User: A phenylalanine near the end of the target, the type II toxin BrnT from Thermodesulfobacteriota, nestles between two helices of an 88-residue minibinder.

Target: MDIWHTLNGFDFVWDEKKARKNLISHNISFEEACEVFFDPFYKLEDASRHGEERRGLIGYSESGRMLYVVSVEKGDEAWRIVSARKAVKKERRQYEEENDFV

Starting binder: QKSSSWSTEEVKERMKKMKDELKAEIKELIKEIKEAAEEEGDDDDDDEEEEGRAEAHQEAAKAWREFIKQFPGAITPRDFLYFFPDDQ

The predicted pose of the binder on its target:
Amino acid sequence: MDIWHTLNGFDFVWDEKKARKNLISHNISFEEACEVFFDPFYKLEDASRHGEERRGLIGYSESGRMLYVVSVEKGDEAWRIVSARKAVKKERRQYEEENDFV
Amino acid sequence: QKSSSWSTEEVKERMKKMKDELKAEIKELIKEIKEAAEEEGDDDDDDEEEEGRAEAHQEAAKAWREFIKQFPGAITPRDFLYFFPDDQ
Repeated sequence: MDIWHTLNGFDFVWDEKKARKNLISHNISFEEACEVFFDPFYKLEDASRHGEERRGLIGYSESGRMLYVVSVEKGDEAWRIVSARKAVKKERRQYEEENDFV
Repeated sequence: QKSSSWSTEEVKERMKKMKDELKAEIKELIKEIKEAAEEEGDDDDDDEEEEGRAEAHQEAAKAWREFIKQFPGAITPRDFLYFFPDDQ
């Protein structure tokens, strides 16, 4: 079942069961994952698989955690959240170096 | 009539300027955090530096969120997502 969420004027959507599994597995809600889209310095990477365009975002949530969020564009209208986890050390370094925050 | 709605290009221009300003502020805060750690001697507590960085980014993100509220619906999710230089 798709859950729709609006944050800062943008729409997000996700599968309810995936969101529950992600919260149990990683202690990260998809509502928090949406916040990463509003880190003005998030780093975007291609996470596409099997012809499905996917984007990985590395950035801060509002609580100050650095997350890795996988999303898929839903037309020009919204983003679908697929997964979210804490960023690993290499991803944090990527974020800091590519933004010149070293 | 034109001043009552934002074109996509006007939004992108303002977003770039705001991001440039926020980035400069974050770099200055990071410099201050590093200088404070050096004044306290050999401070090897990376957790304090990361907390300081996270706080700086929280403030920047807060300012960013308030800024983007000024143009709801003026930019598509795709244009918003791909505005960062790392994909162009």

Reply: The structures and binding effects here are computed estimates that only experiments could confirm. Each mutant is compared with the parent sequence, meaning the best design so far. Changed residues are always the binder's, and the partners they touch are the target's.

User: Is K19R+L81M+F84N predicted to bind more strongly than the parent sequence? K19 in helix 1 touches P40, L81 in helix 3 meets F37, Y42, L44 and W79, and loop residue F84 covers P40 and Y42.

Reply: Yes, stronger binding is predicted, and this becomes the parent sequence. R19 hydrogen-bonds to N99 and the P40 backbone, while flexible M81 reaches L57. These gains may outweigh N84 losing contact.

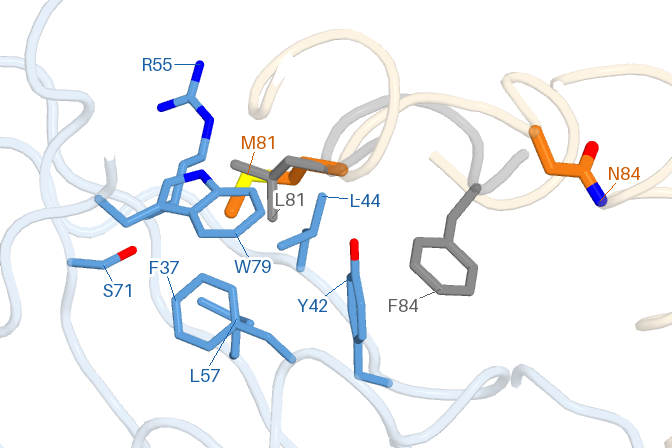
L81M and F84N, old side chains gray and new orange, with target residues including F37, L44, L57 and W79 in blue. Each close-up shows one of several predicted models, with close polar atoms joined by dashes; the text goes by what most predictions agree on, which may be fewer bonds.

User: Does I30L+K34R+K69R retain, exceed or fall short of the parent's predicted binding? In helix 1, I30 touches F101 and K34 bonds to the V102 backbone; K69 in helix 2 grazes N8.

Reply: It is predicted to retain it, so the parent stays. All three conservative replacements keep their contacts, which probably explains the tie.

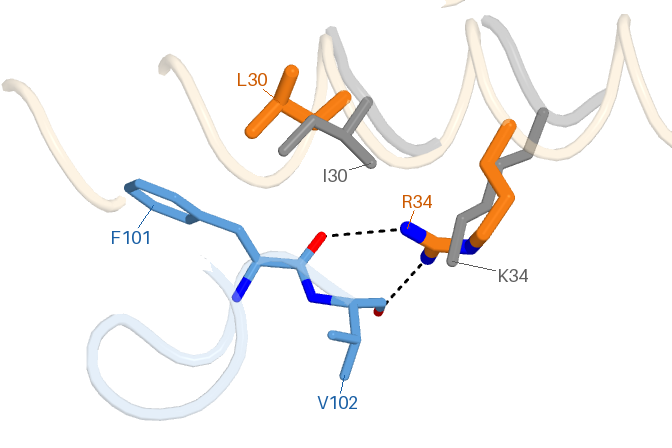
K34R and I30L beside target F101 and V102.

User: Claim: R19N+H57W+A60L is predicted to be a better binder. Agree or disagree? R19 contacts P40, F41 and N99; in helix 2, H57 meets Y60, Y95 and F101, and A60 brushes F41.

Reply: Disagree; predicted binding is worse. N19 keeps only the P40 backbone bond, W57 adds F41, and L60 finds no lasting partner. Losing arginine's reach or crowding position 57 could be responsible.

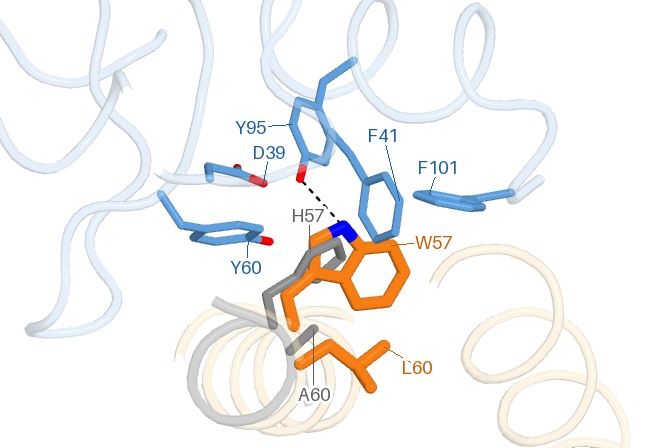
H57W and A60L near target F41, Y60, Y95 and F101.

User: Is A54I+P77W+R78N+Y82W modelled as affinity-enhancing, affinity-reducing or neutral? A54 touches G64. In helix 3, P77 meets D76, E77 and W79, R78 pairs with E73, and Y82 contacts L44 and R55.

Reply: Affinity-reducing, by prediction. I54 keeps G64 and W77 reaches F10, F12 and F37, but N78 loses the salt bridge and W82 disengages. Extra hydrophobic contact apparently cannot replace those polar links.

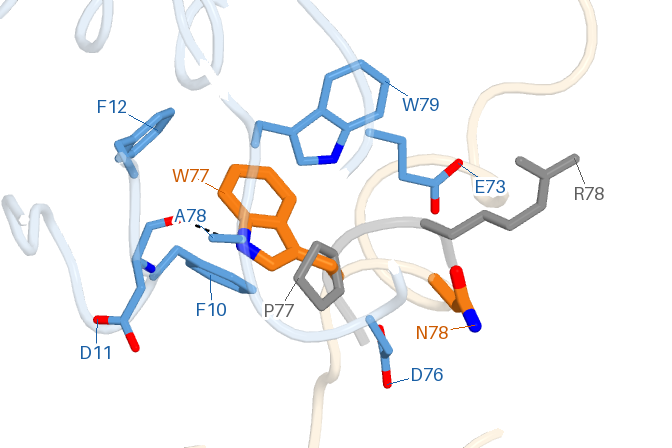
P77W and R78N with target F10, F12, E73 and W79.

User: Should I prioritize I26L+I68V+Y82Q? I26 in helix 1 touches F101, I68 in helix 2 touches F38, and Y82 lies against L44 and hydrogen-bonds to R55.

Reply: No, expected binding falls. L26 adds F41, but V68 and Q82 lose their partners, plausibly through shorter reach. Binder R78 also loses its salt bridge to E73.

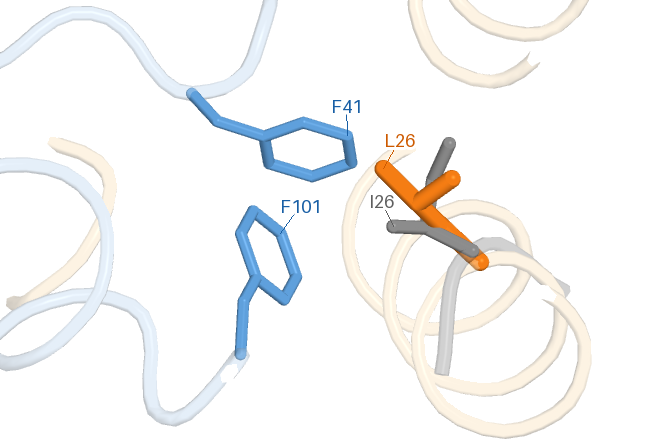
I26L beside target F41 and F101.

User: Where does I26R+K27A+W64M+R65Q land relative to the parent sequence? I26 touches F101 and K27 pairs with D100. In helix 2, W64 covers F38 and P40, while R65 meets N8 and F38 and pairs with E62.

Reply: Far below it in predicted binding. R26 takes over the D100 salt bridge but leaves F101, M64 loses F38, and Q65 holds E62 by only a hydrogen bond. Uncovering both target phenylalanines is a likely cost.

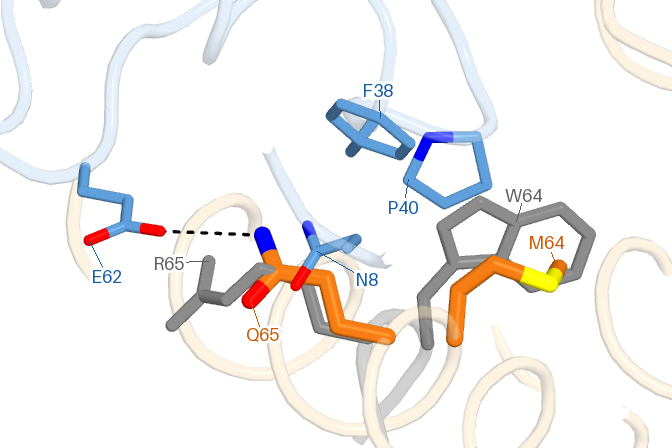
R65Q and W64M with target N8, F38, P40 and E62.

User: Is L22F+E50K+Q58Y+D87K expected to strengthen binding? L22 touches F41, E50 pairs with R92, Q58 meets G64 and bonds to the E62 backbone, and loop residue D87 grazes K43.

Reply: No, modelled binding weakens. F22 keeps F41 and K87 is unengaged. The likelier problems lie in helix 2, where K50 puts positive charge beside R92 and Y58 touches E62 without the hydrogen bond.

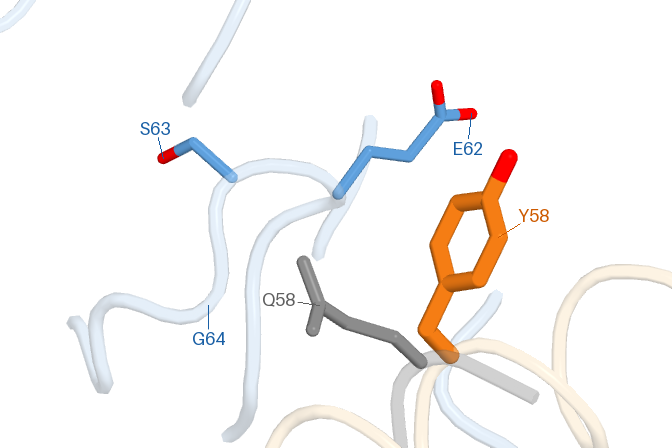
Q58Y beside target E62, S63 and G64.

User: Does A61E+R65L+P77E+F80W retain, exceed or fall short of the parent's computed binding? A61 brushes F38 and P40, R65 pairs with E62, P77 meets D76, E77 and W79, and F80 sits among F10, F38 and W79.

Reply: It is predicted to fall short. The new glutamates approach acidic target residues E62 and D11, L65 cannot form the salt bridge, and W80 keeps only F10. Repulsion and a poorer aromatic fit may both contribute.

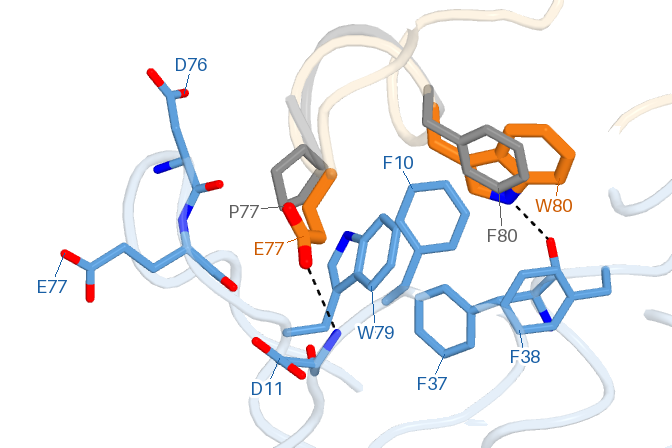
P77E and F80W with target F10, D11, F38 and W79.

User: Claim: I26T+I30F+H57F is predicted to bind better than the parent sequence. Agree? All three original residues touch F101, and H57 also meets Y60 and hydrogen-bonds to Y95.

Reply: Disagree; computed binding is worse. T26 and F30 still reach F101, but F57 rests against D39 and Y60, leaving Y95 and F101. Phenylalanine lacks histidine's hydrogen-bonding nitrogens, which may matter here.

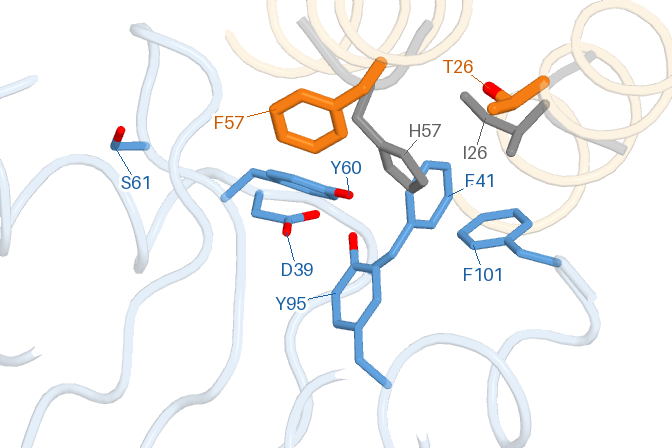
H57F and I26T near target D39, Y60, Y95 and F101.

User: Classify the effect of I26V+K69W+P77N+M81S on modelled affinity. I26 touches F101, K69 grazes N8, P77 meets D76, E77 and W79, and M81 contacts F37, L44, L57 and W79.

Reply: Predicted to be affinity-reducing. V26 keeps F101, W69 meets N8 and G9, and N77 gains bonds to the target backbone. Small, polar S81 hardly reaches anything, probably leaving methionine's hydrophobic pocket unfilled.

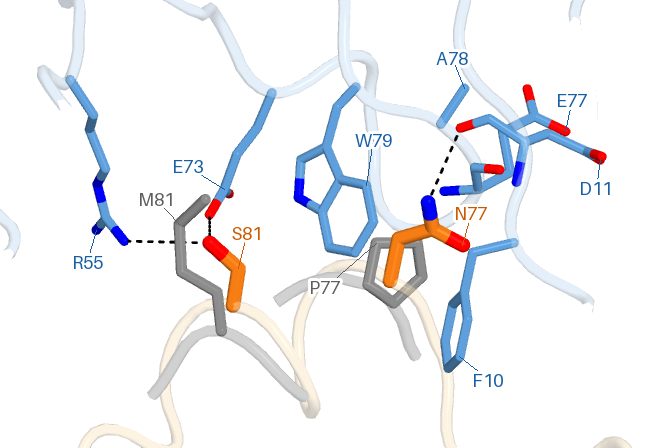
P77N and M81S with target F10, D11, E73 and W79.

User: Should L22F+K34A+Q58G+I68L be a priority? L22 touches F41, I68 touches F38, and K34 and Q58 bond to the backbones of V102 and E62, respectively.

Reply: No, predicted binding falls sharply. F22 and L68 keep their partners, but both hydrogen bonds disappear. Glycine may also destabilize helix 2.

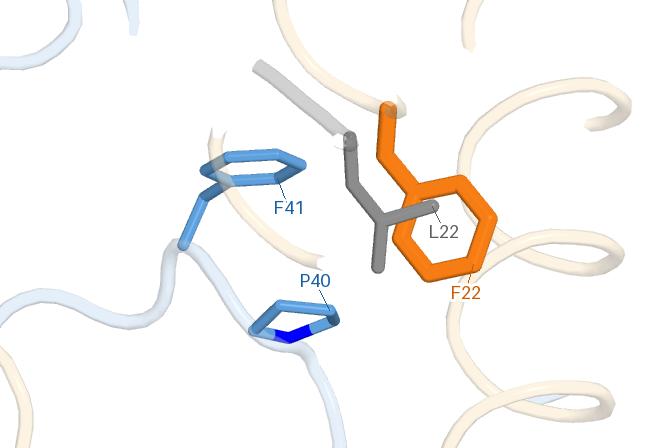
L22F beside target P40 and F41.

User: Where does R19W+R65Y+F80V land? R19 contacts P40, F41 and N99, R65 contacts N8, F38 and E62, and F80 contacts F10, F38 and W79.

Reply: Far below the parent in computed binding. W19 loses N99, Y65 keeps only N8, and V80 leaves F38 and W79, though its backbone bonds to Y42. Binder W64 and I68 also release F38, suggesting that the hydrophobic cluster around it unravels.

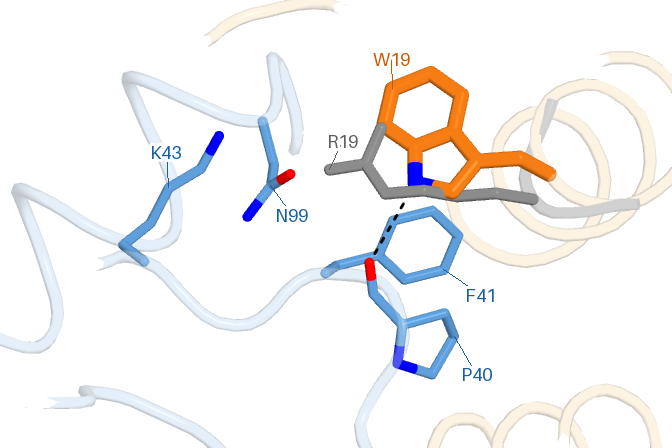
R19W with target P40, F41, K43 and N99.

User: Is K23D+H57N+A61M+K69I predicted to bring stronger binding? K23 in helix 1 touches F41, N99 and F101, H57 meets Y60, Y95 and F101, A61 brushes F38 and P40, and K69 grazes N8.

Reply: No, binding is expected to weaken. M61 spreads across F38, Y60 and their neighbors, I69 meets N8, and N57 still bonds to Y95. However, D23 and N57 both lose F101, so that hydrogen bond alone seems insufficient.

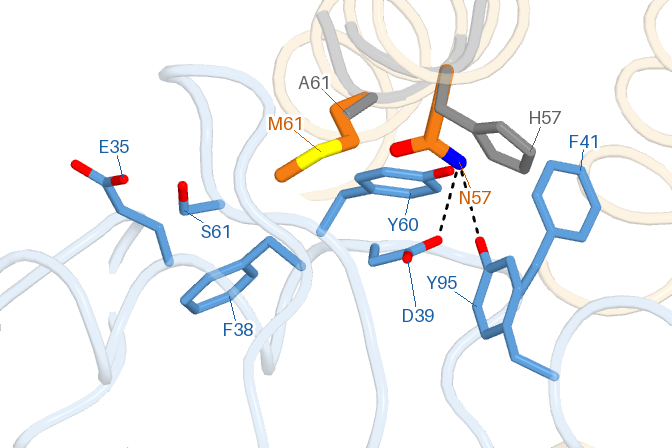
H57N and A61M near target F38, D39, Y60 and Y95.

User: Does L22W+R53Q+A61W+R78N match, exceed or trail the parent? L22 touches F41, R53 pairs with E96, A61 brushes F38 and P40, and R78 pairs with E73.

Reply: It trails far behind in predicted binding. W22 adds P40, while Q53 and N78 trade salt bridges for hydrogen bonds to E96 and D76. Bulky W61 contacts F38 and E62, apparently displacing binder R65 from both.

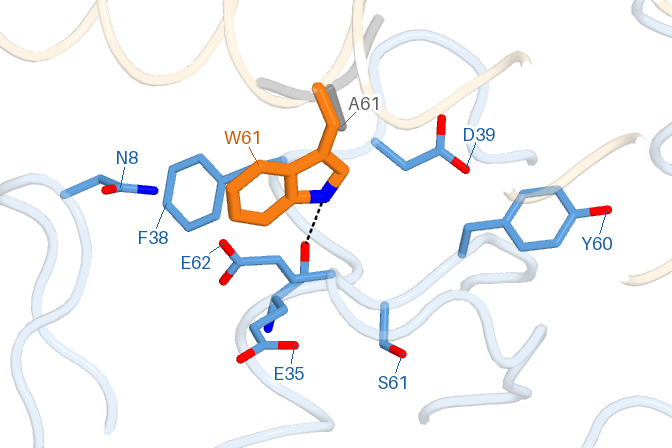
A61W with target E35, F38, D39 and E62.

User: Claim: I30L+A63K+K69R+I75L is predicted to be a better binder. Agree or disagree? I30 touches F101, A63 in helix 2 has no stable partner, K69 grazes N8, and loop residue I75 touches F10.

Reply: Agree; it is predicted to bind better and becomes the parent sequence. L30 keeps F101, K63 stays unengaged, L75 only skims F10, and R69 hydrogen-bonds to N8. That bond may help, but I30L and K69R also appeared in the earlier tie, so the contacts don't fully explain the gain.

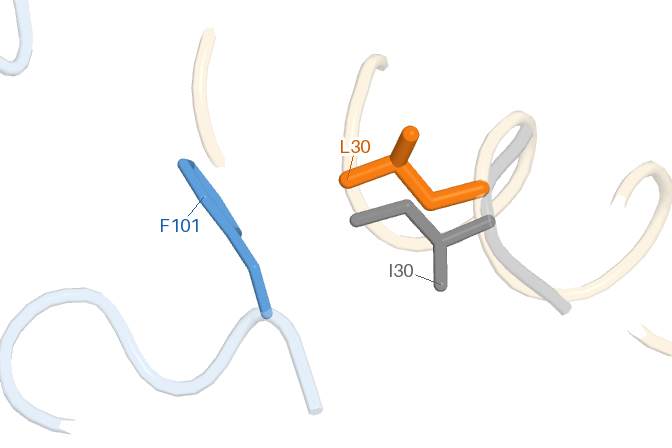
I30L beside target F101.

User: How would you classify W6L+R14L+R53V? W6 in a loop and R14 in helix 1 have no lasting target partners, while R53 in helix 2 pairs with E96.

Reply: Neutral for predicted affinity, so the parent stays. L6 and L14 remain unengaged, and V53 merely brushes Y60. The E96 salt bridge looks dispensable, unless the other changes compensate.

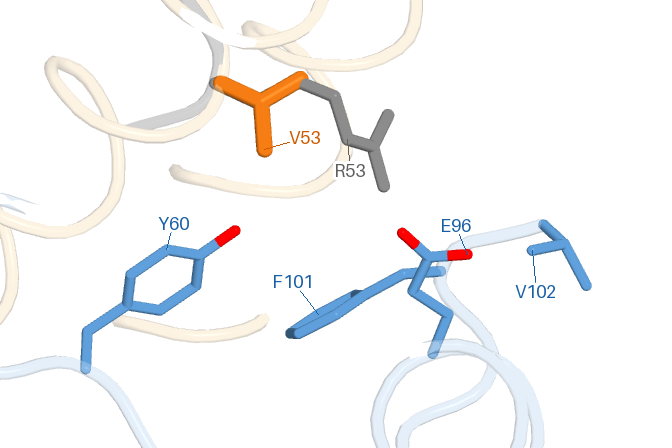
R53V near target Y60, E96 and F101.

User: Should I prioritize E50D+P77F+F80V+M81Y? E50 pairs with R92, P77 lies along target D76 through W79, F80 meets F10, F38 and W79, and M81 meets F37, L44 and W79.

Reply: No, modelled binding drops steeply. Shorter D50 scarcely reaches R92, and V80 loses W79. F77 adds F10 and E73, and Y81 reaches R55, but binder Y82 loses its bond there. The larger rings may disturb how helix 3 sits.

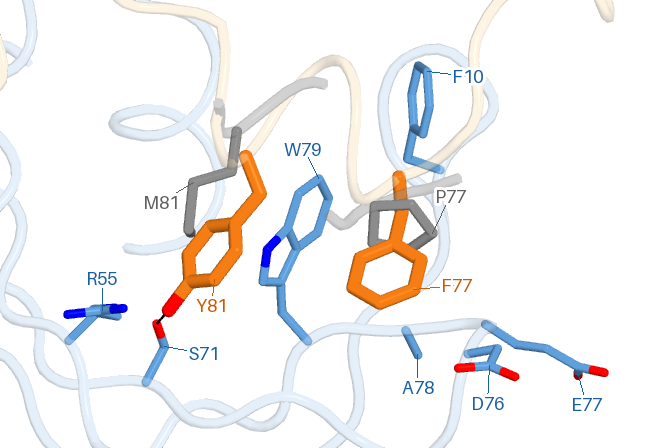
M81Y and P77F with target F10, R55, D76 and W79.

User: Which design comes out best, and what does this target want?

Reply: The best carries K19R+L81M+F84N and I30L+A63K+K69R+I75L. It is predicted to bind far better than the start, with a confidently modelled interface.

Final binder: QKSSSWSTEEVKERMKKMRDELKAEIKELLKEIKEAAEEEGDDDDDDEEEEGRAEAHQEAAKKWREFIRQFPGALTPRDFMYFNPDDQ

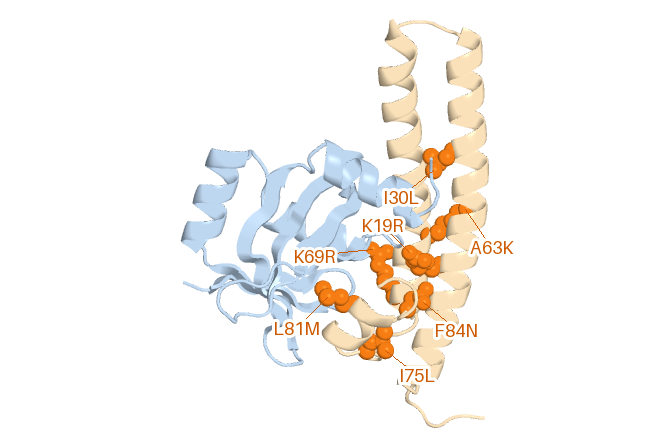
The final complex, target pale blue and binder pale orange, with side chains that differ from the start as orange spheres.

Every mutant combines changes, so individual roles are inferred. Around target F41 and F101, the predictions favor long, basic R19, K23 and K27, aliphatic residues at 26 and 30, and H57, a compact ring that also hydrogen-bonds to Y95. Over target F38 and W79, they favor aromatic W64 and F80, flexible, hydrophobic M81, and proline at 77. They also favor complementary polar pairs: binder E50 with R92, Q58 and R65 with E62, R78 with E73, and Y82 with R55.

The predictions argue against enlarging binder A61, putting glycine at 58, resizing F80, or replacing M81 with serine or tyrosine. They also discourage like charges beside target R92, E62 or D11, and bulk that gains new contacts at the expense of established ones.